# Antibody Fv Substitutions Against a DUF3601 Domain-Containing Protein

The target was a bacterial DUF3601 domain-containing protein.

Target sequence: MENLSQYEFESTQQNANNKKFRFREYLYSGDYVEVIKEFKDYYGFTHQVGEKFYFACVYFLPYEDGYTLFISKDKINISNIFLQDRAETQKEICCNLKEYFKVIEQGRFKRD

Starting Fv, with the heavy chain (HC) and light chain (LC) each numbered sequentially: VH: QVQLQQSGAELMKPGASVKISCKATGYTFTDSNIEWVKQRPGHGLEWIGEIYVGPGLTNYNEKFKGKATFTADTSSNTAYMQLSSLTSEDSAVYYCARGHIGPMNAIEYWGQGTSVTVSS VL: DIKMTQSPSSMYASLGERVTITCKASQDIRNMLSWFQQKPGKSPKTLIYRATKLQDGVPSRFSGSGSGQDYSLTISSLEYEDMGIYYCLQGLDVPYTFGSGTKLEIK

Folding the sequences together gives this model.
């Protein structure tokens, strides 16, 4: 609650332009998201079709070419999905988010 | 070389607050999380919670909500845990440890521990 | 909360013996299990992460095995320096939870 609510309530004009609140112009902080195509993240965790979570923010690790998606199933506890933006690992997912994730309910962040 | 240096031992009175520091060197502080662990004789190890330093997000063990508060100062590469309203049950050794974010997927490095003793 | 049941709570073993310590989780933890060693007066030291992966700098006589709910740490040939307390930790779901520990002594 506190973590996700902070991101939704602090959606000012400056925060709306902050890249950590959105991933590839598709997932926005506060969105309720469903996995629609099965995948394994970098850690080897399988995310099955029907898995649902709130997207909180994204953090980029440049040495790893990695996006850490911070998520929450209950708006209180934070977990993550690590997607390495490399052809041999998770670039397919990073470049094709609409095939893997469906936004079921939009958060309060404005979309262009 | 990764190193976590914790603040020194604390002798505290009941009802007081204490702030334990954990200074990180040898890696990019914002690329990892800090885990906090409590150890009492006869109670083993107990996970208090964690802070993801980059995004500033926290997870608390529900048992320690209201007791422990995590912060981080990226200018000094230092994580903090504050314990409030101290009781004798809070007498323990407290560890910080470097957890993982991204491909760093284990607790790899532990601080030396900070002993907190709450006198009656 | 995921409960970790560690056994035995203590044990004696001879030098050169094969030692096995077990942890059982109350649910499938998908190999998100670590093993730690703690010697008297020292911080814990990571031995094994993700159930089976040996941490850098840890002797090869240590190995981890298991899946689902059942996990084991094995010391193939016990050495004197292996005395201490061993803990498992599940890192799948918050709150992360430790086993109660196993005290290993040389007889």
């Amino acid at each position: 609650m506190e973590n996700l609510s902070q991101y939704e309530f602090e959606s000012t004009q400056q925060n709306a332009n902050n890249k950590k609140f959105r991933f590839r112009e598709y997932l926005y902080s506060g969105d309720y998201v469903e996995v629609i195509k099965e995948f394994k993240d970098y850690y080897g965790f399988t995310h099955q079709v029907g898995e649902k979570f709130y997207f909180a923010c994204v953090y980029f690790l440049p040495y790893e070419d990695g996006y850490t998606l911070f998520i929450s199933k209950d708006k209180i506890n934070i977990s993550n999905i690590f997607l390495q933006d490399r052809a041999e690992t998770q670039k397919e997912i990073c470049c094709n988010l609409k095939e893997y994730f469906k936004v079921i309910e939009q958060g309060r962040f404005k979309r262009d | 070389q990764v190193q976590l240096q914790q603040s020194g031992a604390e002798l505290m009175k009941p009802g007081a607050s204490v702030k334990i520091s954990c200074k990180a060197t040898g890696y990019t502080f914002t690329d990892s999380n800090i885990e906090w662990v409590k150890q009492r004789p006869g109670h083993g190890l107990e996970w208090i919670g964690e802070i993801y330093v980059g995004p500033g997000l926290t997870n608390y063990n529900e048992k320690f909500k209201g007791k422990a508060t995590f912060t981080a100062d990226t200018s000094s590469n230092t994580a903090y845990m504050q314990l409030s309203s101290l009781t004798s049950e809070d007498s323990a050794v407290y560890y910080c440890a470097r957890g993982h974010i991204g491909p760093m997927n284990a607790i790899e490095y532990w601080g030396q521990g900070t002993s907190v003793t709450v006198s009656s | 909360d995921i409960k970790m049941t560690q056994s035995p709570s203590s044990m004696y073993a001879s030098l050169g013996e094969r030692v096995t310590i077990t942890c059982k989780a109350s649910q499938d933890i998908r190999n998100m299990l670590s093993w730690f060693q703690q010697k008297p007066g020292k911080s814990p030291k990571t031995l094994i992460y993700r159930a089976t992966k040996l941490q850098d700098g840890v002797p090869s006589r240590f190995s981890g095995s298991g899946s689902g709910q059942d996990y084991s740490l094995t010391i193939s040939s016990l050495e004197y320096e292996d005395m201490g307390i061993y803990y498992c930790l599940q890192g799948l779901d918050v709150p992360y939870t430790f086993g109660s520990g196993t005290k290993l002594e040389i007889k």

All structures and outcomes here were computed rather than measured, so any effect on binding is a prediction.

## HC N59F and HC I101Y

With N59F in CDR-H2 and I101Y in CDR-H3, the variant ranked far lower than the starting design. HC Asn59 had packed against target Ile78 and hydrogen-bonded to its backbone, while HC Ile101 had rested on target Thr68 and Phe70. No reliable pose emerged. Phenylalanine cannot make that side-chain bond, and either ring may have been too bulky.

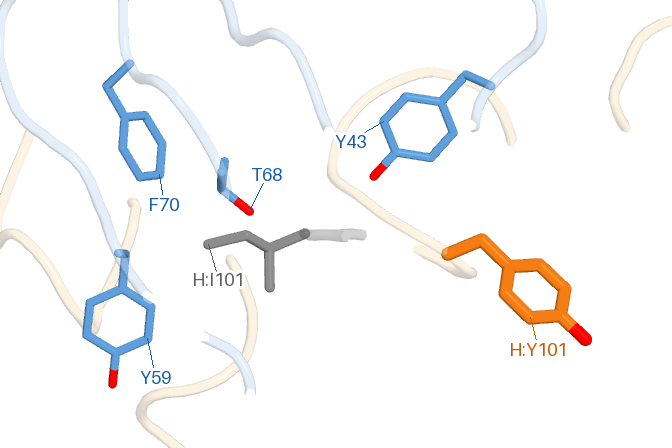
HC I101Y beside target Tyr43, Tyr59, Thr68 and Phe70, with the old side chain gray, the new one orange and target residues blue. These views use one predicted model apiece and draw its polar contacts as dashes; the text goes by what most predictions agree on, which may be fewer bonds.

## HC P55G and LC V94L

Pairing P55G in CDR-H2 with V94L in CDR-L3 also ranked far lower. HC Pro55 had covered the target's strand residues Cys57, Tyr59 and Phe70, and LC Val94 had touched target Asn77. The variant's placement was uncertain. Glycine removes both a nonpolar surface and a backbone restraint, a plausible cost, although the longer leucine may have contributed.

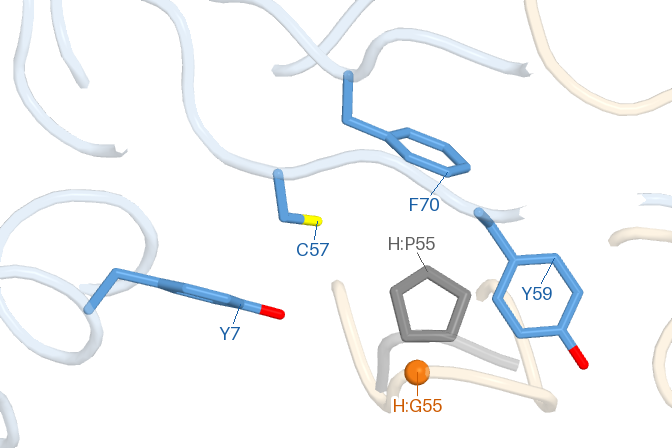
HC P55G with target Tyr7, Cys57, Tyr59 and Phe70.

## HC L57I and LC R30L

L57I in CDR-H2 and R30L in CDR-L1 together ranked far below the start. HC Leu57 had nestled among target Tyr7, Cys57, Phe70 and Ile78, and LC Arg30 had lain against target Phe45. No dependable complex was predicted. Isoleucine branches closer to the backbone than leucine and may have fitted poorly, but the loss of arginine's reach and charge could also have mattered.

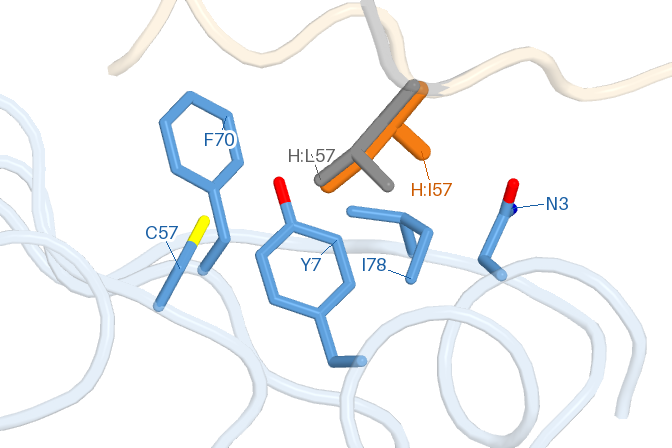
HC L57I near target Asn3, Tyr7, Cys57, Phe70 and Ile78.

## HC D31S and HC Y52R

The variant carrying D31S in CDR-H1 and Y52R in CDR-H2 ranked much lower. HC Asp31 had contacted target Leu61, and HC Tyr52 had packed against target Phe70. The model could not place the variant with confidence. Exchanging an aromatic ring for a flexible, charged chain probably suited Phe70 poorly, though serine's effect could not be separated.

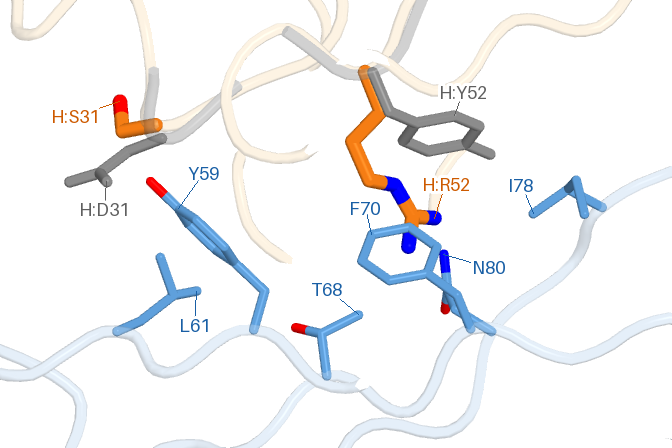
HC Y52R and D31S with target Tyr59, Leu61, Thr68, Phe70, Ile78 and Asn80.

## HC T30A and HC T58I

Combining T30A in CDR-H1 with T58I in CDR-H2 ranked higher than the start. HC Ala30 kept threonine's hydrogen bond to target Tyr59, which came from the binder's backbone and so needed no hydroxyl. HC Thr58 had only grazed target Ile78, and isoleucine added a faint contact with target Asn3. These small differences did not clearly explain the gain. Both substitutions were carried forward in the best design so far.

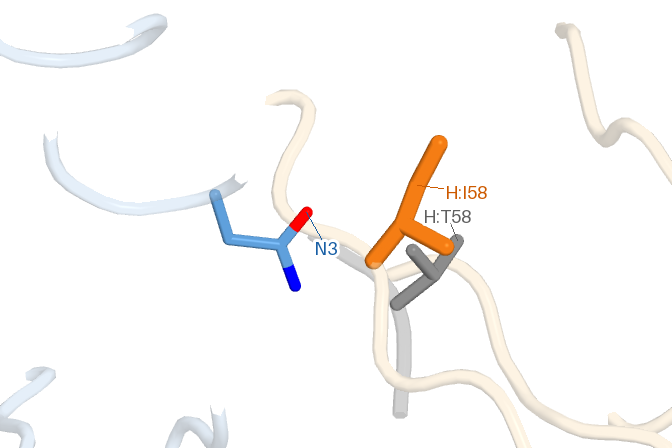
HC T58I with target Asn3.

## HC G54Q and HC G102A

G54Q in CDR-H2 plus G102A in CDR-H3 ranked far lower than the best design so far. HC Gly54 had merely brushed target Lys20 and Tyr59, whereas glutamine packed on Tyr59 and made a backbone hydrogen bond to it. HC Ala102 touched target Phe82 but lost glycine's backbone bond to target Tyr43, and HC Asp31 left target Leu61. Added side chains may have disturbed loop shapes that depended on glycine.

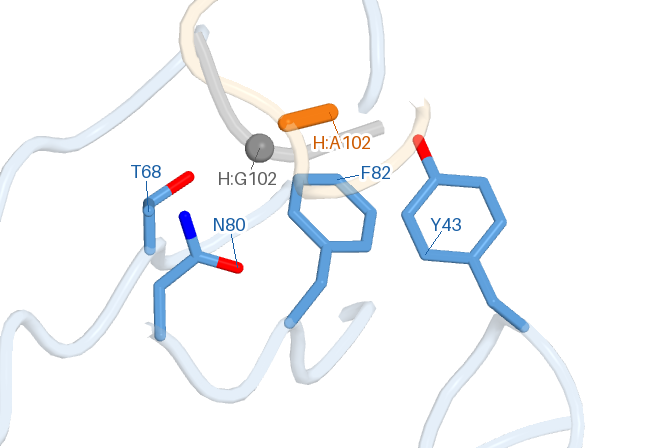
HC G102A among target Tyr43, Thr68, Asn80 and Phe82.

## HC D31E and LC R30G

A large drop in rank followed D31E in CDR-H1 and R30G in CDR-L1. In the best design so far, HC Asp31 had hydrogen-bonded to target Tyr59 and packed on target Leu61, while LC Arg30 had met target Phe45. Neither replacement held a steady contact, although HC Tyr52 gained a hydrogen bond to target Asn80. Glutamate kept the charge but perhaps overshot aspartate's position, and glycine offered Phe45 no side chain.

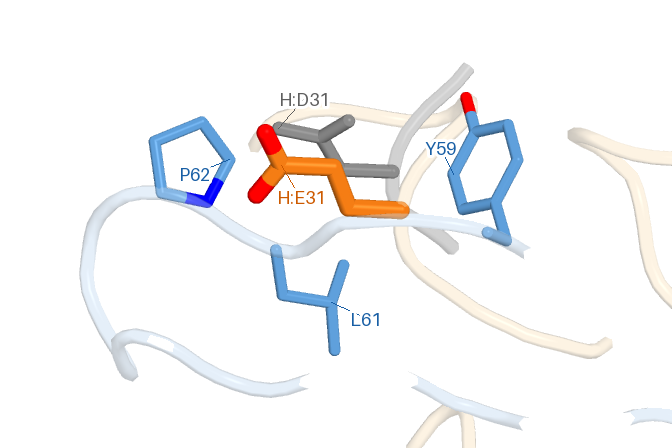
HC D31E beside target Tyr59, Leu61 and Pro62.

## HC D31Y and HC G54I

This variant, with D31Y in CDR-H1 and G54I in CDR-H2, ranked lower. HC Tyr31 packed against target Leu61 and Tyr63 but lacked aspartate's bond to target Tyr59, on which HC Ile54 now rested. The pose shifted: HC Ala30 lost its backbone bond to Tyr59, HC Pro103 left target Phe82, and HC Tyr52 bonded to target Asn80. The extra bulk apparently bought local packing at the expense of the wider fit.

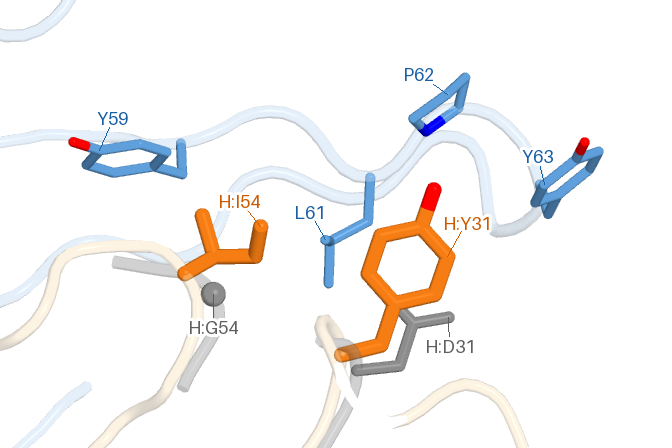
HC D31Y and G54I with target Tyr59, Leu61, Pro62 and Tyr63.

## HC P103E and LC Q55K

P103E in CDR-H3, together with Q55K in CDR-L2, ranked higher. HC Pro103 had packed on target Glu64 and Phe82. Glutamate gave up that packing and sat near the like charge of Glu64, normally unfavorable. LC position 55 had no steady target contact before or after.

Elsewhere, HC His100 gained packing on target Leu61, and HC Met104 on target Tyr43 and Phe82. Removing proline may have let CDR-H3 settle differently, though an indirect effect of lysine remained possible. Both substitutions were kept.

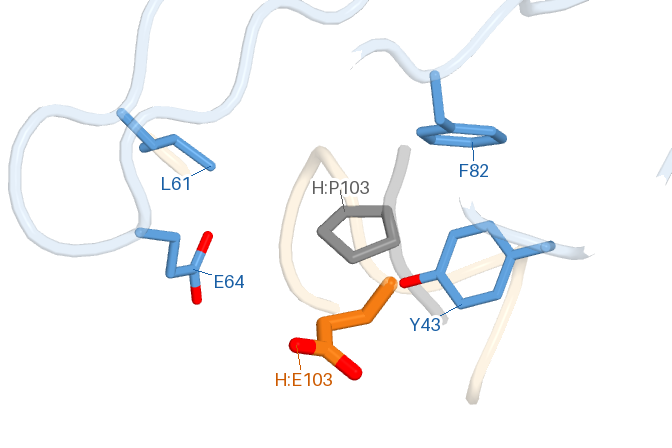
HC P103E with target Tyr43, Leu61, Glu64 and Phe82.

## HC Y52P and LC R30K

With Y52P in CDR-H2 and R30K in CDR-L1, the design ranked far lower than the best so far. HC Tyr52 had leaned on target Phe70. LC Arg30 had packed on target Phe45 and, by this stage, hydrogen-bonded to the backbone of target Gly44. No trustworthy pose resulted. Lysine preserved the charge, whereas proline removed an aromatic ring and constrained the backbone, making it the likelier cause.

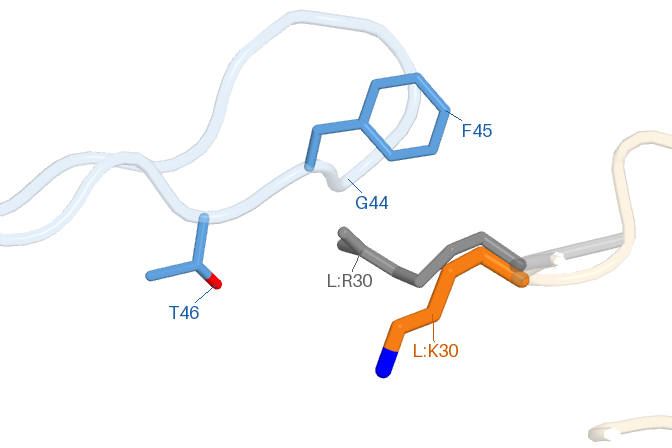
LC R30K near target Gly44, Phe45 and Thr46.

## HC L57W and LC V94A

The pair L57W in CDR-H2 and V94A in CDR-L3 fell far lower in rank. HC Leu57 had fitted against target Cys57, Phe70 and Ile78, and LC Val94 against target Asn77. The new complex was too uncertain to interpret. Tryptophan may have overfilled the site, or alanine may have fallen short of Asn77. Alongside the L57I variant, this hinted that hydrophobicity alone was insufficient at HC position 57.

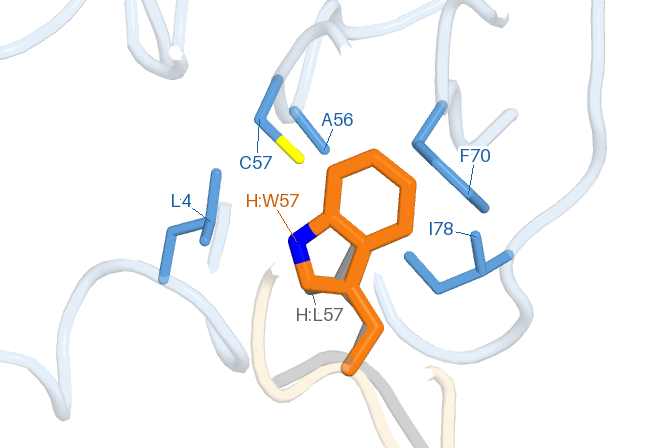
HC L57W with target Leu4, Ala56, Cys57, Phe70 and Ile78.

## HC Y52F and HC N59Y

Two CDR-H2 substitutions, Y52F and N59Y, produced a variant that ranked much lower. HC Tyr52 had contacted target Phe70, and HC Asn59 had bonded to the backbone of target Ile78. No convincing pose was found. Phenylalanine retained the ring at position 52 but lost a hydroxyl that could have reached target Asn80. At position 59, tyrosine probably could not reproduce the short amide's bonding geometry.

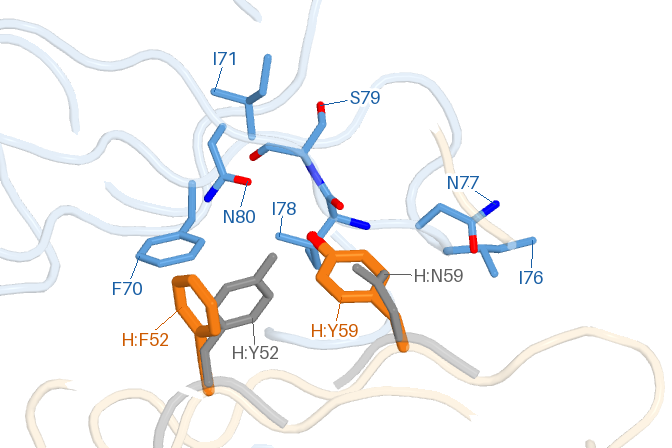
HC N59Y and Y52F with target Phe70, Ile71, Ile76, Asn77, Ile78, Ser79 and Asn80.

## HC A30T and HC M104R

Restoring threonine in CDR-H1 with A30T, alongside M104R in CDR-H3, ranked lower. HC Thr30 kept the backbone bond to target Tyr59 and added a second hydrogen bond. HC Met104 had packed against target Tyr43, Phe45 and Phe82, but arginine retained only Phe45. HC His100 also left target Leu61. Lost nonpolar packing seemed to outweigh both the extra bond and the separation of HC Glu103 from target Glu64.

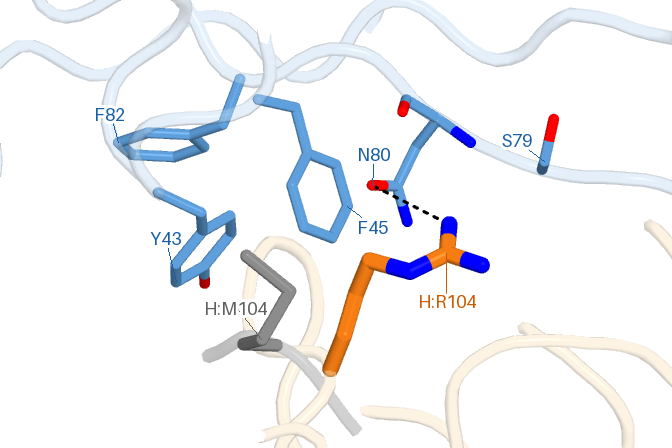
HC M104R among target Tyr43, Phe45, Ser79, Asn80 and Phe82.

## HC N59I and LC R30L

When N59I in CDR-H2 joined R30L in CDR-L1, the variant ranked far lower. HC Asn59 and LC Arg30 had bonded to the target backbone at Ile78 and Gly44, respectively, and had packed on target Ile78 and Phe45. The prediction gave no reliable arrangement. Neither hydrocarbon side chain can form a hydrogen bond, so exposed target backbone groups may have been left without partners.

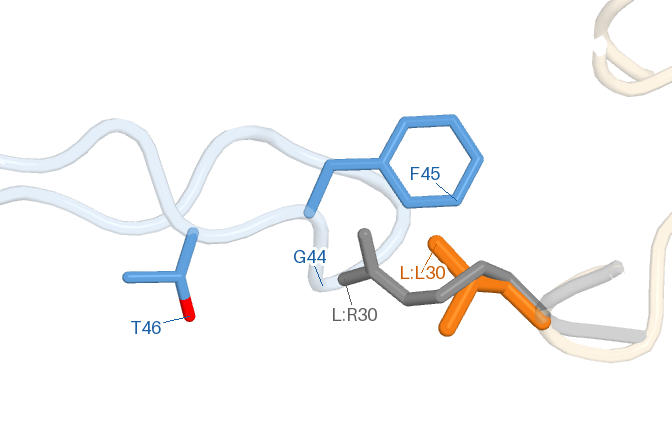
LC R30L beside target Gly44, Phe45 and Thr46.

## HC G56T and HC I101G

G56T in CDR-H2 with I101G in CDR-H3 ranked far beneath the best design so far. HC Gly56 had made no lasting target contact, while HC Ile101 had spanned target Tyr59, Thr68 and Phe70. The variant had no well-defined pose. Removing isoleucine's side chain probably left a gap over these strand residues, and threonine could also have strained CDR-H2.

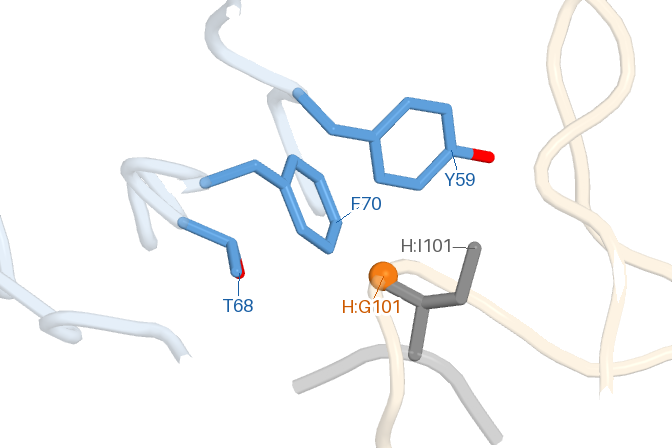
HC I101G with target Tyr59, Thr68 and Phe70.

## HC M104P and LC R30K

The variant with M104P in CDR-H3 and R30K in CDR-L1 ranked higher. HC Pro104 kept methionine's packing on target Tyr43 and Phe82 but not Phe45. LC Lys30 still met Phe45, without arginine's bond to target Gly44. HC Ile101 gained a backbone bond to target Thr68, and HC Glu103 packed on Tyr43, clear of target Glu64, although HC Leu57 lost contact with target Cys57.

Proline may have held CDR-H3 in a better-fitting shape. Lysine was tolerated here, which pointed further toward Y52P as the earlier problem. Both substitutions were carried forward.

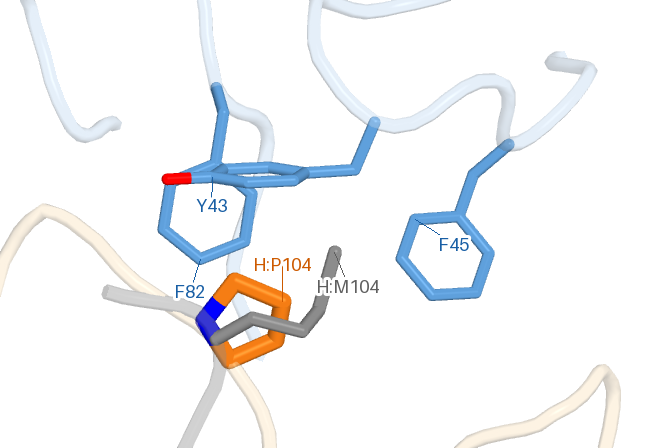
HC M104P against target Tyr43, Phe45 and Phe82.

## HC Y52L and LC R50G

Introducing Y52L in CDR-H2 and R50G in CDR-L2 ranked far lower than the best design so far. HC Tyr52 had now both packed on target Phe70 and hydrogen-bonded to target Asn80, while LC Arg50 had lain against target Tyr43. The binder could not be positioned reliably. Leucine lacks the ring and hydroxyl, and glycine has no side chain for Tyr43, so either loss could have been responsible.

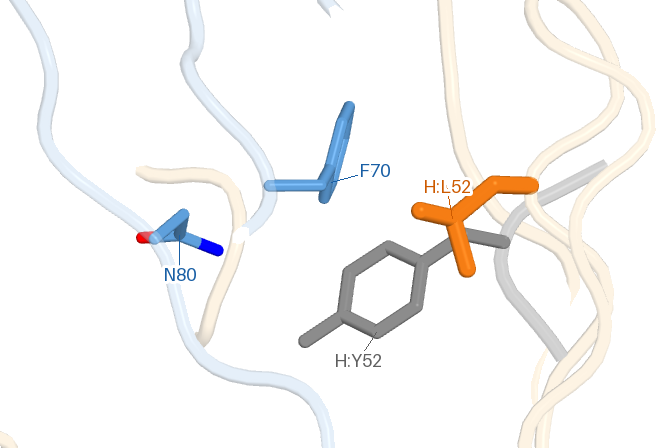
HC Y52L with target Phe70 and Asn80.

## HC I101T and HC P104F

Within CDR-H3, I101T and P104F together ranked much lower. HC Ile101 had packed on target Tyr59, Thr68 and Phe70 and made a backbone bond to Thr68. Threonine only skimmed target Leu61, Thr68, Asn80 and Phe82. HC Phe104 kept proline's contact with Phe82 but lost target Tyr43. HC Pro55 also left target Cys57, and HC His100 left Leu61. A smaller, polar residue combined with a bulkier one apparently unseated the loop.

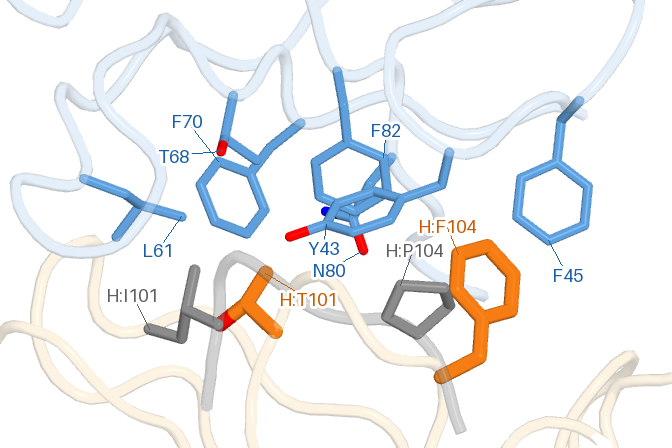
HC I101T and P104F with target Tyr43, Phe45, Leu61, Thr68, Phe70, Asn80 and Phe82.

## The resulting design

The best design overall carried HC T30A, T58I, P103E and M104P with LC R30K and Q55K. It ranked far higher than the start, with a confidently predicted interface.

Final sequence: VH: QVQLQQSGAELMKPGASVKISCKATGYTFADSNIEWVKQRPGHGLEWIGEIYVGPGLINYNEKFKGKATFTADTSSNTAYMQLSSLTSEDSAVYYCARGHIGEPNAIEYWGQGTSVTVSS VL: DIKMTQSPSSMYASLGERVTITCKASQDIKNMLSWFQQKPGKSPKTLIYRATKLKDGVPSRFSGSGSGQDYSLTISSLEYEDMGIYYCLQGLDVPYTFGSGTKLEIK

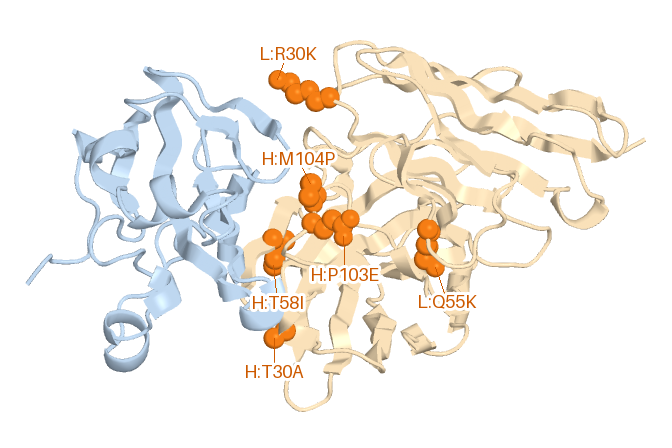
The whole final complex, with the target pale blue, the binder pale orange and side chains that differ from the start as orange spheres.

## What the predictions favor for this target

Because every variant changed two positions, these preferences were inferred rather than isolated.

The predictions favored closely fitted nonpolar side chains over the target's strands. HC Pro55, Leu57 and Ile101 converged on target Phe70, joined by HC Tyr52, whose hydroxyl could also reach target Asn80. Short polar residues suited the edges: HC Asp31 at target Tyr59 and HC Asn59 at the backbone of target Ile78. HC position 30 bonded to Tyr59 through its backbone, so alanine sufficed.

Around target Tyr43 and Phe82, the favored CDR-H3 had glycine at 102 and compact, nonpolar proline at 104, with Glu103 clear of target Glu64 and His100 on target Leu61. LC Lys30, Met32 and Leu92 covered target Phe45, with a long basic side chain preferred at position 30. LC Arg50 met target Tyr43, and LC Val94 met target Asn77.

The predictions disfavored replacing HC Tyr52 or Asp31, reshaping HC Pro55, Leu57 or Ile101, putting hydrophobic or aromatic residues at HC 59, adding side chains at HC Gly54 or Gly102, and placing arginine or phenylalanine at HC 104. Extra contacts tended not to pay when they displaced the existing fit.